# Mutations in a nanobody designed against TorD

The target is the molecular chaperone TorD from *Natranaerobius trueperi*, possibly a single domain of it: MISDIRILNYQLLSSLFYDVPNELQLKDYLLITKRLSEICDKDTRNELHFLNNRIESVLDKDLNQIAVEYSKLFLLPNGVVPYASCYLDGKKLLKQESWEQVKDFYMKLGWKIDEDENYLADHISVELAFMAKLVEECDKKVQNQFFNSFLITWLPSLFQDIKNKEISYFYYAVACFGDAFIKKEQNRIWDGGVKNG

Starting nanobody, numbered sequentially along the chain: EVQLQESGGGLVQAGGSLRLSCAASGSIFSSDSLGWYRQAPGKQREVVAVIPTNRLSVYVDSVKGRFTISRDNAKNTVYLQMNSLKPEDTAVYYCNVAKGILGRNEEWGKGTLVTVSS

In silico complex, binder last:
């Protein structure tokens, strides 16, 4: 149950960043966020309620608004670039050392990068999807290594950049949820490192 | 790419039951999101039930308590048990599998028709 909840949170967050959601996806997300809000901790639950309300608002309004927001945030100049190498490497460019390191991590675990994938290996949606797979298939040591090396290092900064953009409405709520969930995951790792059996 | 084939539809009287099956052409992992959807004549396709993880299921309010979604990963199959059927459940039913990071598969099967007579 706890692993299934963690898998679902990583998958949800990954899919929200993968592409602008369409109406059917938003209806799926509405059901999923309602379920997660019933079973998640207090801080994550509050942000899931917020996200749920924003999903309802977008479904009641013209869906073109979310497509415009997505484009201005992630596709056009002056938005945010959801790639680790743009946050961690000195040049702030794609395909830098951080991208190479995460690719190497995937390969060491036997994960073949799909050459038809639309995004580089260090895109937030790809890293989060891989983390969901690690939660499913690997022990906590591997999970914690990936989290500490490739997620917590840059995702808080990305989420803050999204929240700071004037045009953020739907993705403001997504970033609030992402912050709460990633902080919960960081605390889980910290507690696990100092806990008695 | 996972290909999907729905089956188990048919004509049933109100109050009856049907069990839908969906065979997938590839392996289904517990991290895959599985769902059933339906499209009534003249309406948009709507979500019915989703298993976003291996042990969690969610339902639209209109089917809660009547429908049960389940999965058998060893058989690469998704099921929808439909009980206490109503005429408003009449629709073509589709399954969908999202692999990893996608919220949905872009390709849909042919679906299976469920007709509930009053």
């Amino acid at each position: 149950m706890i692993s299934d909840i963690r898998i679902l949170n990583y998958q949800l967050l990954s899919s929200l960043f993968y592409d602008v959601p369409n109406e059917l996806q938003l209806k799926d997300y509405l059901l999923i966020t309602k379920r997660l809000s019933e079973i998640c901790d207090k801080d994550t639950r509050n942000e899931l309620h917020f996200l749920n309300n924003r999903i309802e608002s977008v479904l009641d309004k013209d869906l073109n608004q979310i497509a415009v927001e997505y484009s201005k945030l992630f596709l056009l100049p002056n938005g945010v670039v959801p790639y680790a190498s743009c946050y961690l490497d000195g040049k702030k460019l794609l395909k830098q050392e951080s991208w190479e390191q995460v690719k190497d991590f995937y390969m060491k675990l036997g994960w073949k990068i799909d050459e038809d994938e639309n995004y580089l290996a260090d895109h937030i949606s790809v890293e989060l999807a891989f983390m969901a797979k690690l939660v499913e298939e690997c022990d906590k040591k591997v999970q914690n290594q990936f989290f500490n090396s490739f997620l917590i290092t840059w995702l808080p900064s990305l989420f803050q950049d999204i929240k700071n953009k004037e045009i953020s409405y739907f993705y403001y709520a997504v970033a609030c949820f992402g912050d709460a969930f990633i902080k919960k995951e960081q605390n889980r790792i910290w507690d696990g490192g100092v806990k008695n059996g | 790419e996972v290909q999907l084939q729905e089956s188990g539809g048919g004509l049933v009287q109100a109050g009856g039951s049907l069990r839908l099956s969906c065979a997938a052409s590839g392996s289904i992992f517990s991290s895959d999101s599985l769902g059933w959807y339906r499209q009534a004549p003249g309406k948009q396709r709507e979500v019915v039930a989703v298993i976003p993880t291996n042990r969690l299921s969610v339902y639209v309010d209109s089917v809660k308590g009547r429908f049960t979604i389940s999965r058998d990963n060893a058989k690469n199959t998704v099921y929808l048990q439909m009980n206490s059927l109503k005429p408003e459940d009449t629709a073509v039913y589709y399954c969908n599998v999202a692999k990893g990071i996608l919220g949905r598969n872009e390709e849909w099967g042919k679906g299976t028709l469920v007709t509930v007579s009053s």

All structures and binding effects described here are computed, not measured.

## Thr53→Arg

Mutating the nanobody's CDR2 residue Thr53 to Arg is predicted to destabilize the complex greatly. Threonine rests against the target's Ile7 and Leu8, a nonpolar patch that probably accommodates a long, charged side chain poorly. The candidate cannot be placed reliably, and the starting design remains the current lead.

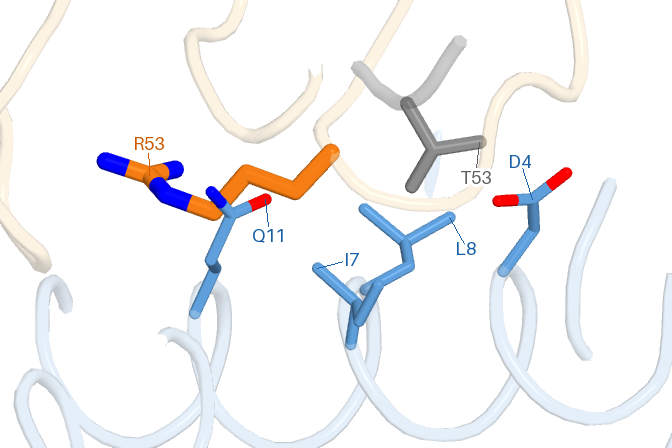
Thr53→Arg near target Asp4, Ile7, Leu8 and Gln11, with the old side chain gray, the new one orange and target residues blue. The close-ups each come from a single predicted structure, whose polar contacts are dashed; some don't hold up in repeat predictions, and the text doesn't count them.

## Ser31→Gly and Ser57→Arg

This pair is predicted to bind worse and is dropped. Ser31, in CDR1, hydrogen-bonds through its backbone to target Gln11, while Ser57, in CDR2, only grazes target Arg35. Glycine might loosen the loop and arginine might repel Arg35, but the pose is uncertain and neither effect is isolated.

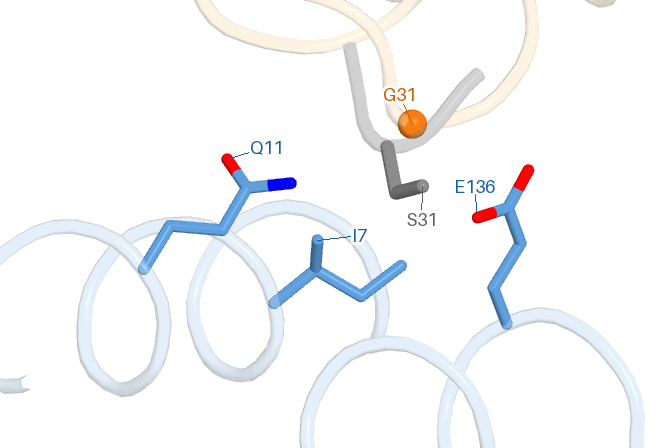
Ser31→Gly with target Ile7, Gln11 and Glu136.

## Arg104→Leu

Leucine at CDR3 position 104 brings a large predicted loss and is not kept. Arg104 makes only marginal contact with target Asn22, Leu24 and Gln25, and the candidate has no dependable pose, so the contacts do not explain the result.

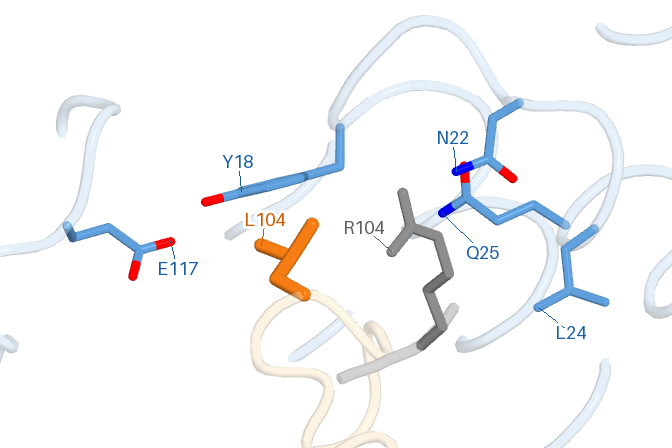
Arg104→Leu near target Tyr18, Asn22, Leu24 and Gln25.

## Thr53→Val

With valine at position 53, the nanobody is predicted to bind far better, and this candidate becomes the current lead. Valine keeps threonine's branched shape but replaces its hydroxyl with a methyl, which plausibly suits the nonpolar surface. It contacts target Asp4 and Ile7 in place of Ile7 and Leu8, and the nanobody's neighboring Asn54 gains packing and a hydrogen bond with Asp4.

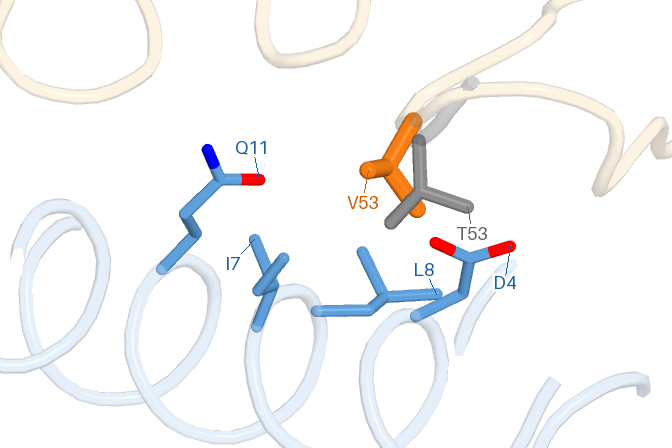
Thr53→Val beside target Asp4, Ile7, Leu8 and Gln11.

## Arg104→Phe

The predicted effect of Arg104→Phe is strongly negative, so arginine stays. In the current lead, Arg104 lies against target Tyr18 and forms salt bridges with target Asp114 and Glu117. Phenylalanine cannot make those ionic contacts, which may be why no convincing pose emerges.

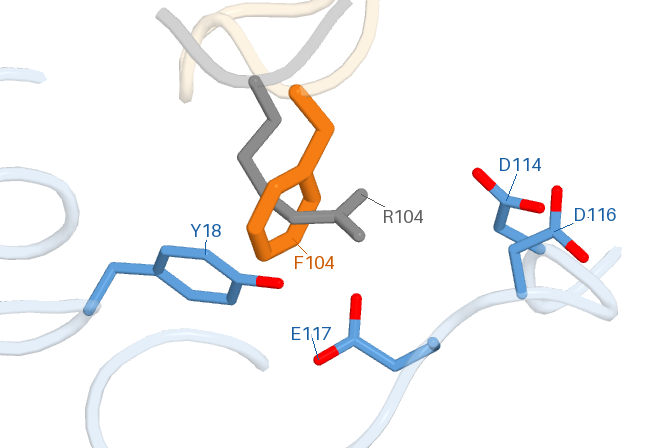
Arg104→Phe with target Tyr18, Asp114 and Glu117.

## Ser57→Tyr and Val58→Leu

These adjacent CDR2 mutations make the nanobody much less likely to bind, by the model, and both are discarded. Ser57 hardly reaches target Arg35, whereas Val58 sits against target Leu31 and Arg35. Either larger side chain could crowd that helix, but the candidate's placement is too uncertain to tell.

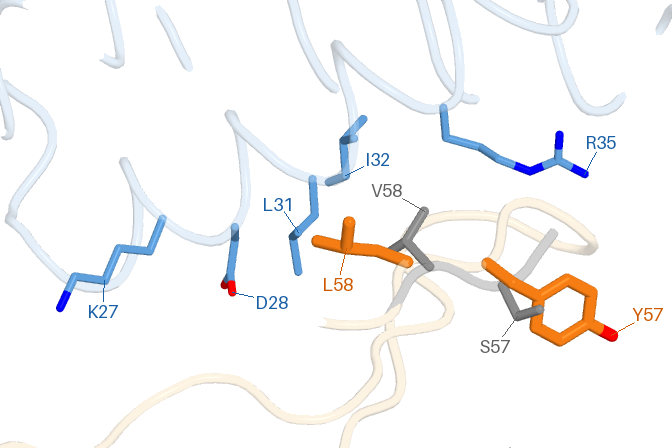
Ser57→Tyr and Val58→Leu near target Leu31, Ile32 and Arg35.

## Leu102→Pro

Proline at CDR3 position 102 is predicted to stabilize the complex and is carried forward. Leu102 contacts target Gln11 and Leu12, whereas Pro102 rests on target Asp28. The nanobody's Ile101 also shifts, leaving target Ala129 and gaining Leu12 and Tyr29. Proline restricts the backbone and may hold the loop in a shape that seats Ile101 among these hydrophobic residues.

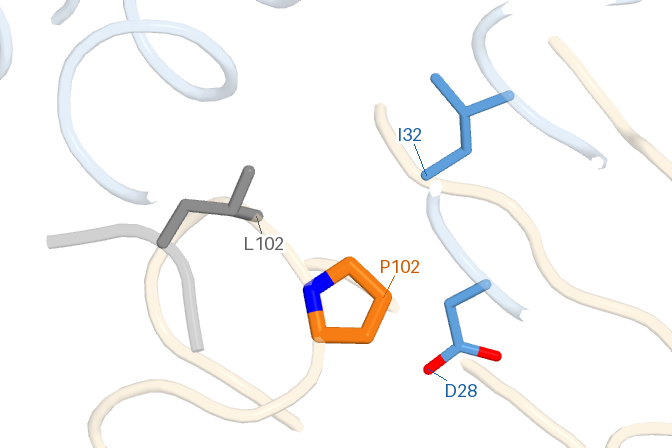
Leu102→Pro with target Asp28 and Ile32.

## Gly100→Gln and Ile101→Gln

Two glutamines in CDR3 give a large predicted loss and no trustworthy pose, leaving the current lead unchanged. Gly100 only brushes target Gln11, but Ile101 nestles among target Leu12, Ser15, Tyr29 and Ile32. A polar amide may be costly in this mostly hydrophobic site, although added bulk at position 100 could also be responsible.

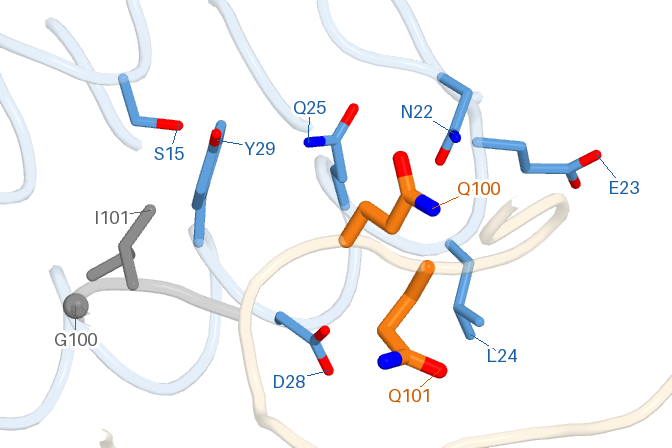
Gly100→Gln and Ile101→Gln near target Ser15, Gln25, Asp28 and Tyr29.

## Arg104→Phe with Pro102

Introduced into the proline-containing lead, Arg104→Phe is predicted to bind far worse and is set aside. Here Arg104 packs against target Tyr18 without the earlier salt bridges, so their removal cannot be the whole explanation for phenylalanine's effect. The candidate's unresolved pose offers no further clue.

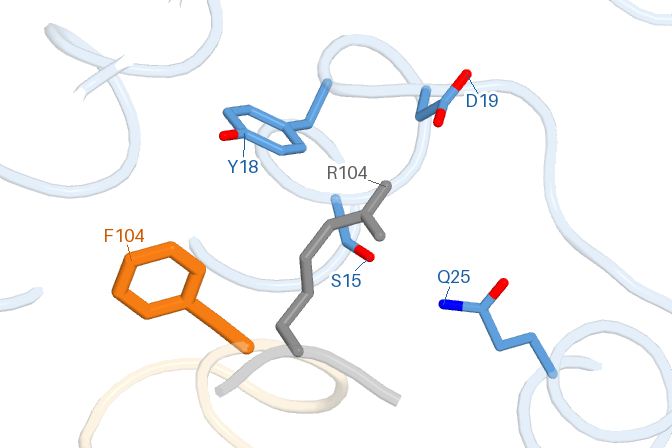
Arg104→Phe near target Ser15, Tyr18, Asp19 and Gln25.

## Gly100→Val

Gly100→Val alone is predicted to destabilize the complex severely, and glycine is retained. Gly100 scarcely contacts target Gln11, and the valine candidate has no well-defined pose. The loop may need glycine's small size or its access to backbone angles that disfavor other residues.

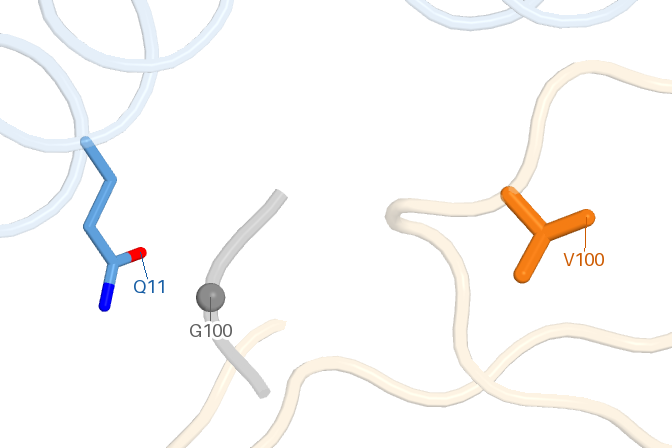
Gly100→Val beside target Gln11.

## Leu56→Gly

Replacing CDR2 Leu56 with glycine causes a large predicted loss, and the mutation is dropped. Leucine lies against target Arg35 and Ile39. Removing the side chain gives up this packing and makes the loop more flexible, either of which could leave the candidate without a reliable pose.

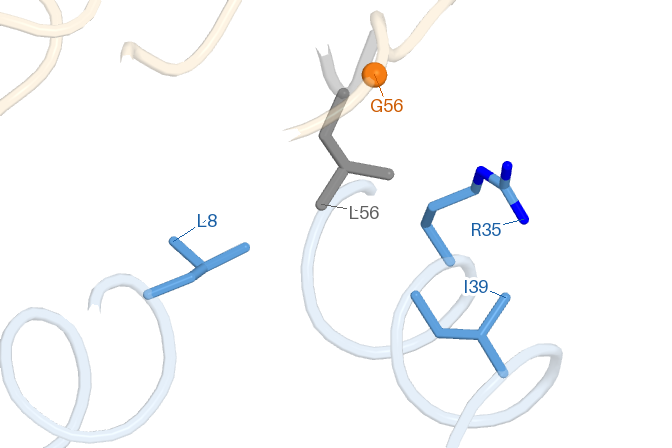
Leu56→Gly with target Leu8, Arg35 and Ile39.

## Ser31→Arg

The predicted effect of Ser31→Arg is about neutral, and the current lead stands. Both residues hydrogen-bond through the backbone to target Gln11. Arginine trades serine's hydrogen bonds to target Glu136 for salt bridges with Glu136 and Glu137, and packs against Glu136 and the like-charged target Lys133. The new attraction may be offset by that repulsion and the lost hydrogen bonds.

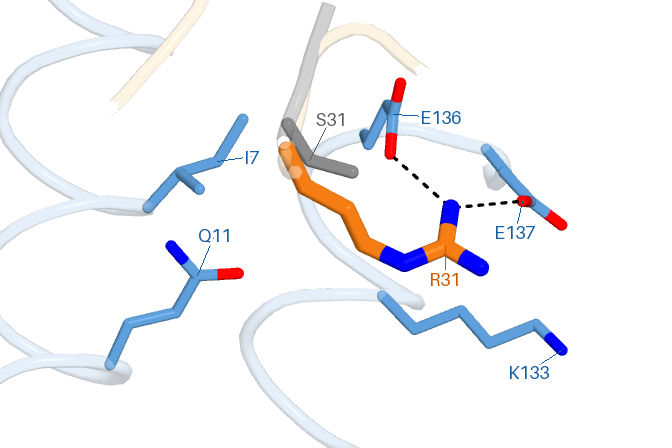
Ser31→Arg among target Gln11, Lys133, Glu136 and Glu137.

## Tyr59→Arg and Gly100→Leu

By the model, this double mutant is far less likely to bind, and it is not adopted. Tyr59, in CDR2, and Gly100 make only glancing contact with target Leu31 and Gln11, respectively, and the candidate cannot be positioned with confidence. The result fits a need for glycine at position 100, though Arg59 may contribute.

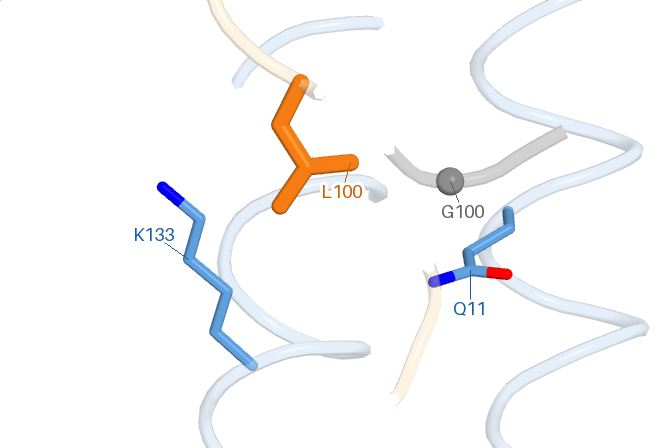
Gly100→Leu near target Gln11 and Lys133.

## Arg104→Leu with Val53 and Pro102

In the current lead, Arg104→Leu has a strongly negative predicted effect and is discarded. Leucine keeps arginine's contact with target Tyr18 and adds Ser15. Elsewhere, the nanobody's Leu56 leaves target Ile39, and its Gly103 loses a backbone hydrogen bond to target Gln25. Local packing seems insufficient here, perhaps because arginine also helps orient the loop.

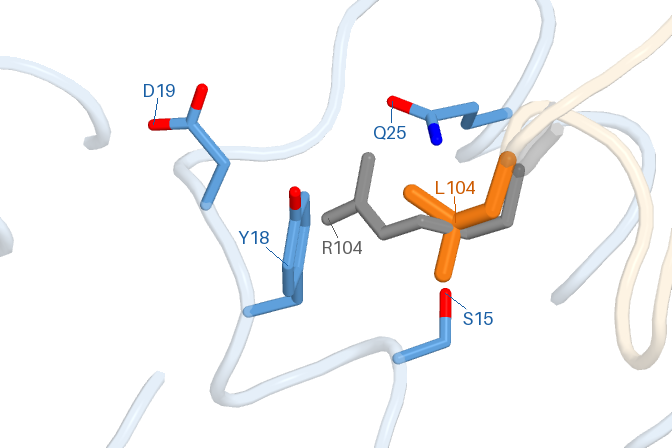
Arg104→Leu with target Ser15, Tyr18, Asp19 and Gln25.

## Pro52→Arg

Arginine at CDR2 position 52 is predicted to bind much worse, so proline stays. Pro52 fits against target Leu8 and Ile32, whereas the candidate finds no convincing pose. A long, charged side chain is probably hard to bury between these hydrophobic residues, and the loop also loses proline's rigidity.

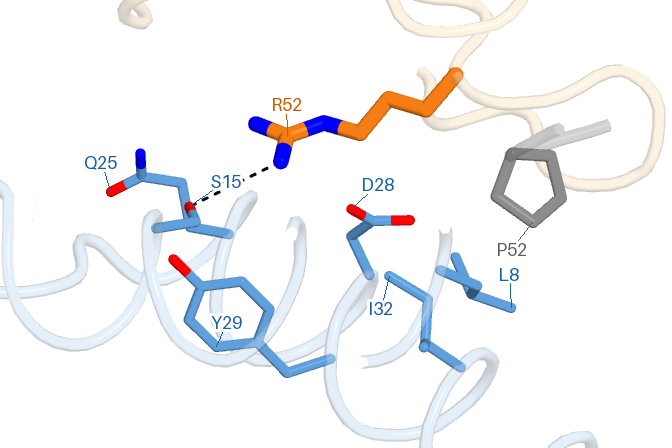
Pro52→Arg near target Leu8, Asp28, Tyr29 and Ile32.

## Ser57→Thr and Arg104→Tyr

Together these mutations produce a large predicted loss and are not carried forward. Thr57 turns a faint contact with target Arg35 into a backbone hydrogen bond, and Tyr104 rests on target Tyr18 as arginine does. The nanobody's Ser30, Val47 and Leu56 gain contacts with target Glu136, Lys27 and Asp4, respectively, while Leu56 loses Ile39. These contacts do not account for the loss, although it matches the other replacements of Arg104.

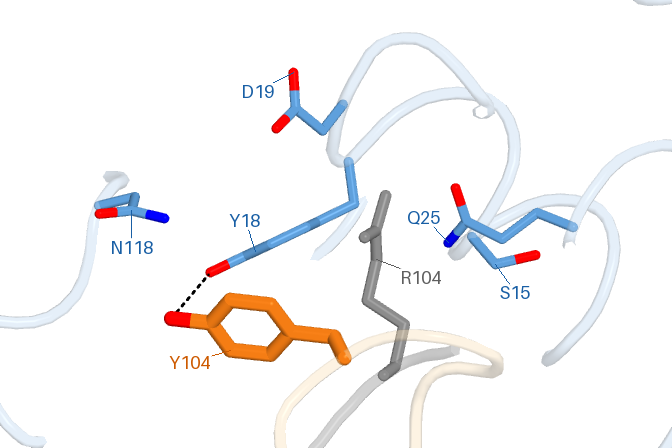
Arg104→Tyr with target Ser15, Tyr18, Gln25 and Asn118.

## Ser57→Thr and Ile101→Leu

This combination gives a predicted gain and becomes the current lead. Thr57, like serine, only skims target Arg35. Leu101 keeps isoleucine's contacts with target Leu12, Ser15, Tyr29 and Ile32 and adds Gln11. The nanobody's Leu56 gains target Asp4, and the backbone hydrogen bond to target Gln25 passes from Gly103 to Pro102. Leucine may fit its site better, but neither mutation is tested alone.

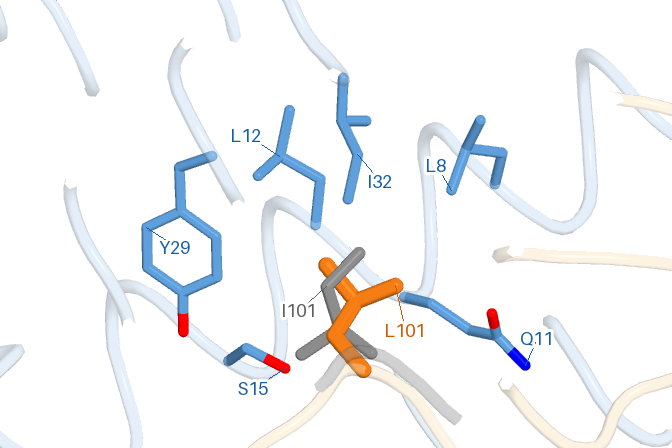
Ile101→Leu among target Gln11, Leu12, Ser15, Tyr29 and Ile32.

## Leu56→Arg and Asn105→Gly

The pair is predicted to destabilize the complex substantially and is dropped. Leu56 now contacts target Met1, Asp4 and Ile39, while Asn105, in CDR3, lies just within reach of target Asp114. Arginine may suit the nonpolar neighbors poorly despite the nearby aspartate, but without a reliable pose or single mutants, the cause stays open.

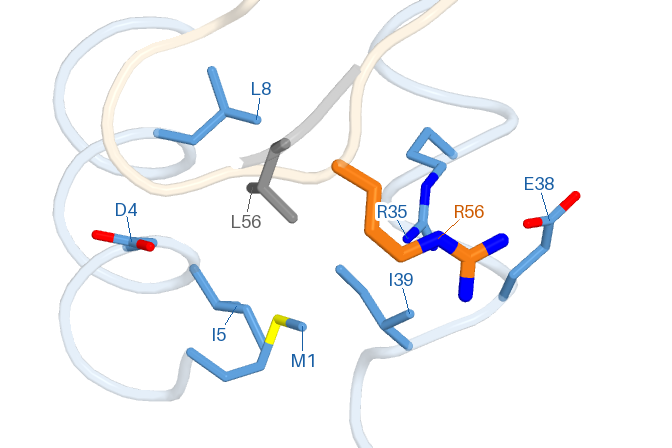
Leu56→Arg near target Met1, Asp4, Arg35 and Ile39.

## The final design and what TorD favors

The best design carries Thr53→Val, Ser57→Thr, Ile101→Leu and Leu102→Pro. It is predicted to bind far better than the starting nanobody, with a confidently modelled interface.

Final sequence: EVQLQESGGGLVQAGGSLRLSCAASGSIFSSDSLGWYRQAPGKQREVVAVIPVNRLTVYVDSVKGRFTISRDNAKNTVYLQMNSLKPEDTAVYYCNVAKGLPGRNEEWGKGTLVTVSS

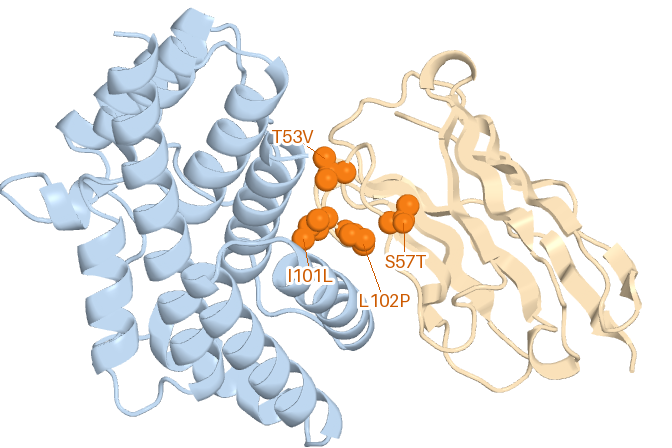
The final complex, with the target pale blue, the nanobody pale orange and side chains that differ from the start shown as orange spheres.

The predictions favor compact, nonpolar side chains against TorD's helices. In CDR2, Pro52 covers target Leu8 and Ile32, Val53 meets Asp4, Ile7 and Leu8, Leu56 reaches Met1 and Ile39, and Val58 lies on Leu31, Ile32 and Arg35. In CDR3, they favor an aliphatic residue at 101, facing target Leu12, Tyr29 and Ile32, flanked by Gly100 and Pro102. The framework's Tyr37, Val47 and Trp108 extend the packing along the target from Leu24 to Leu31.

Hydrogen bonds complete the modelled interface: nanobody Ser31 to target Gln11 and Glu136, Tyr37 to Asp28, Asn54 to Asp4, and the Pro102 backbone to Gln25. Position 104 favors arginine, which in the final design rests on target Tyr18 and hydrogen-bonds to Ser14. Position 31 tolerates arginine without a predicted gain.

The predictions argue against arginine at 52 or 53, removing the side chain at 56, enlarging Gly100, and replacing Arg104 with leucine or an aromatic residue.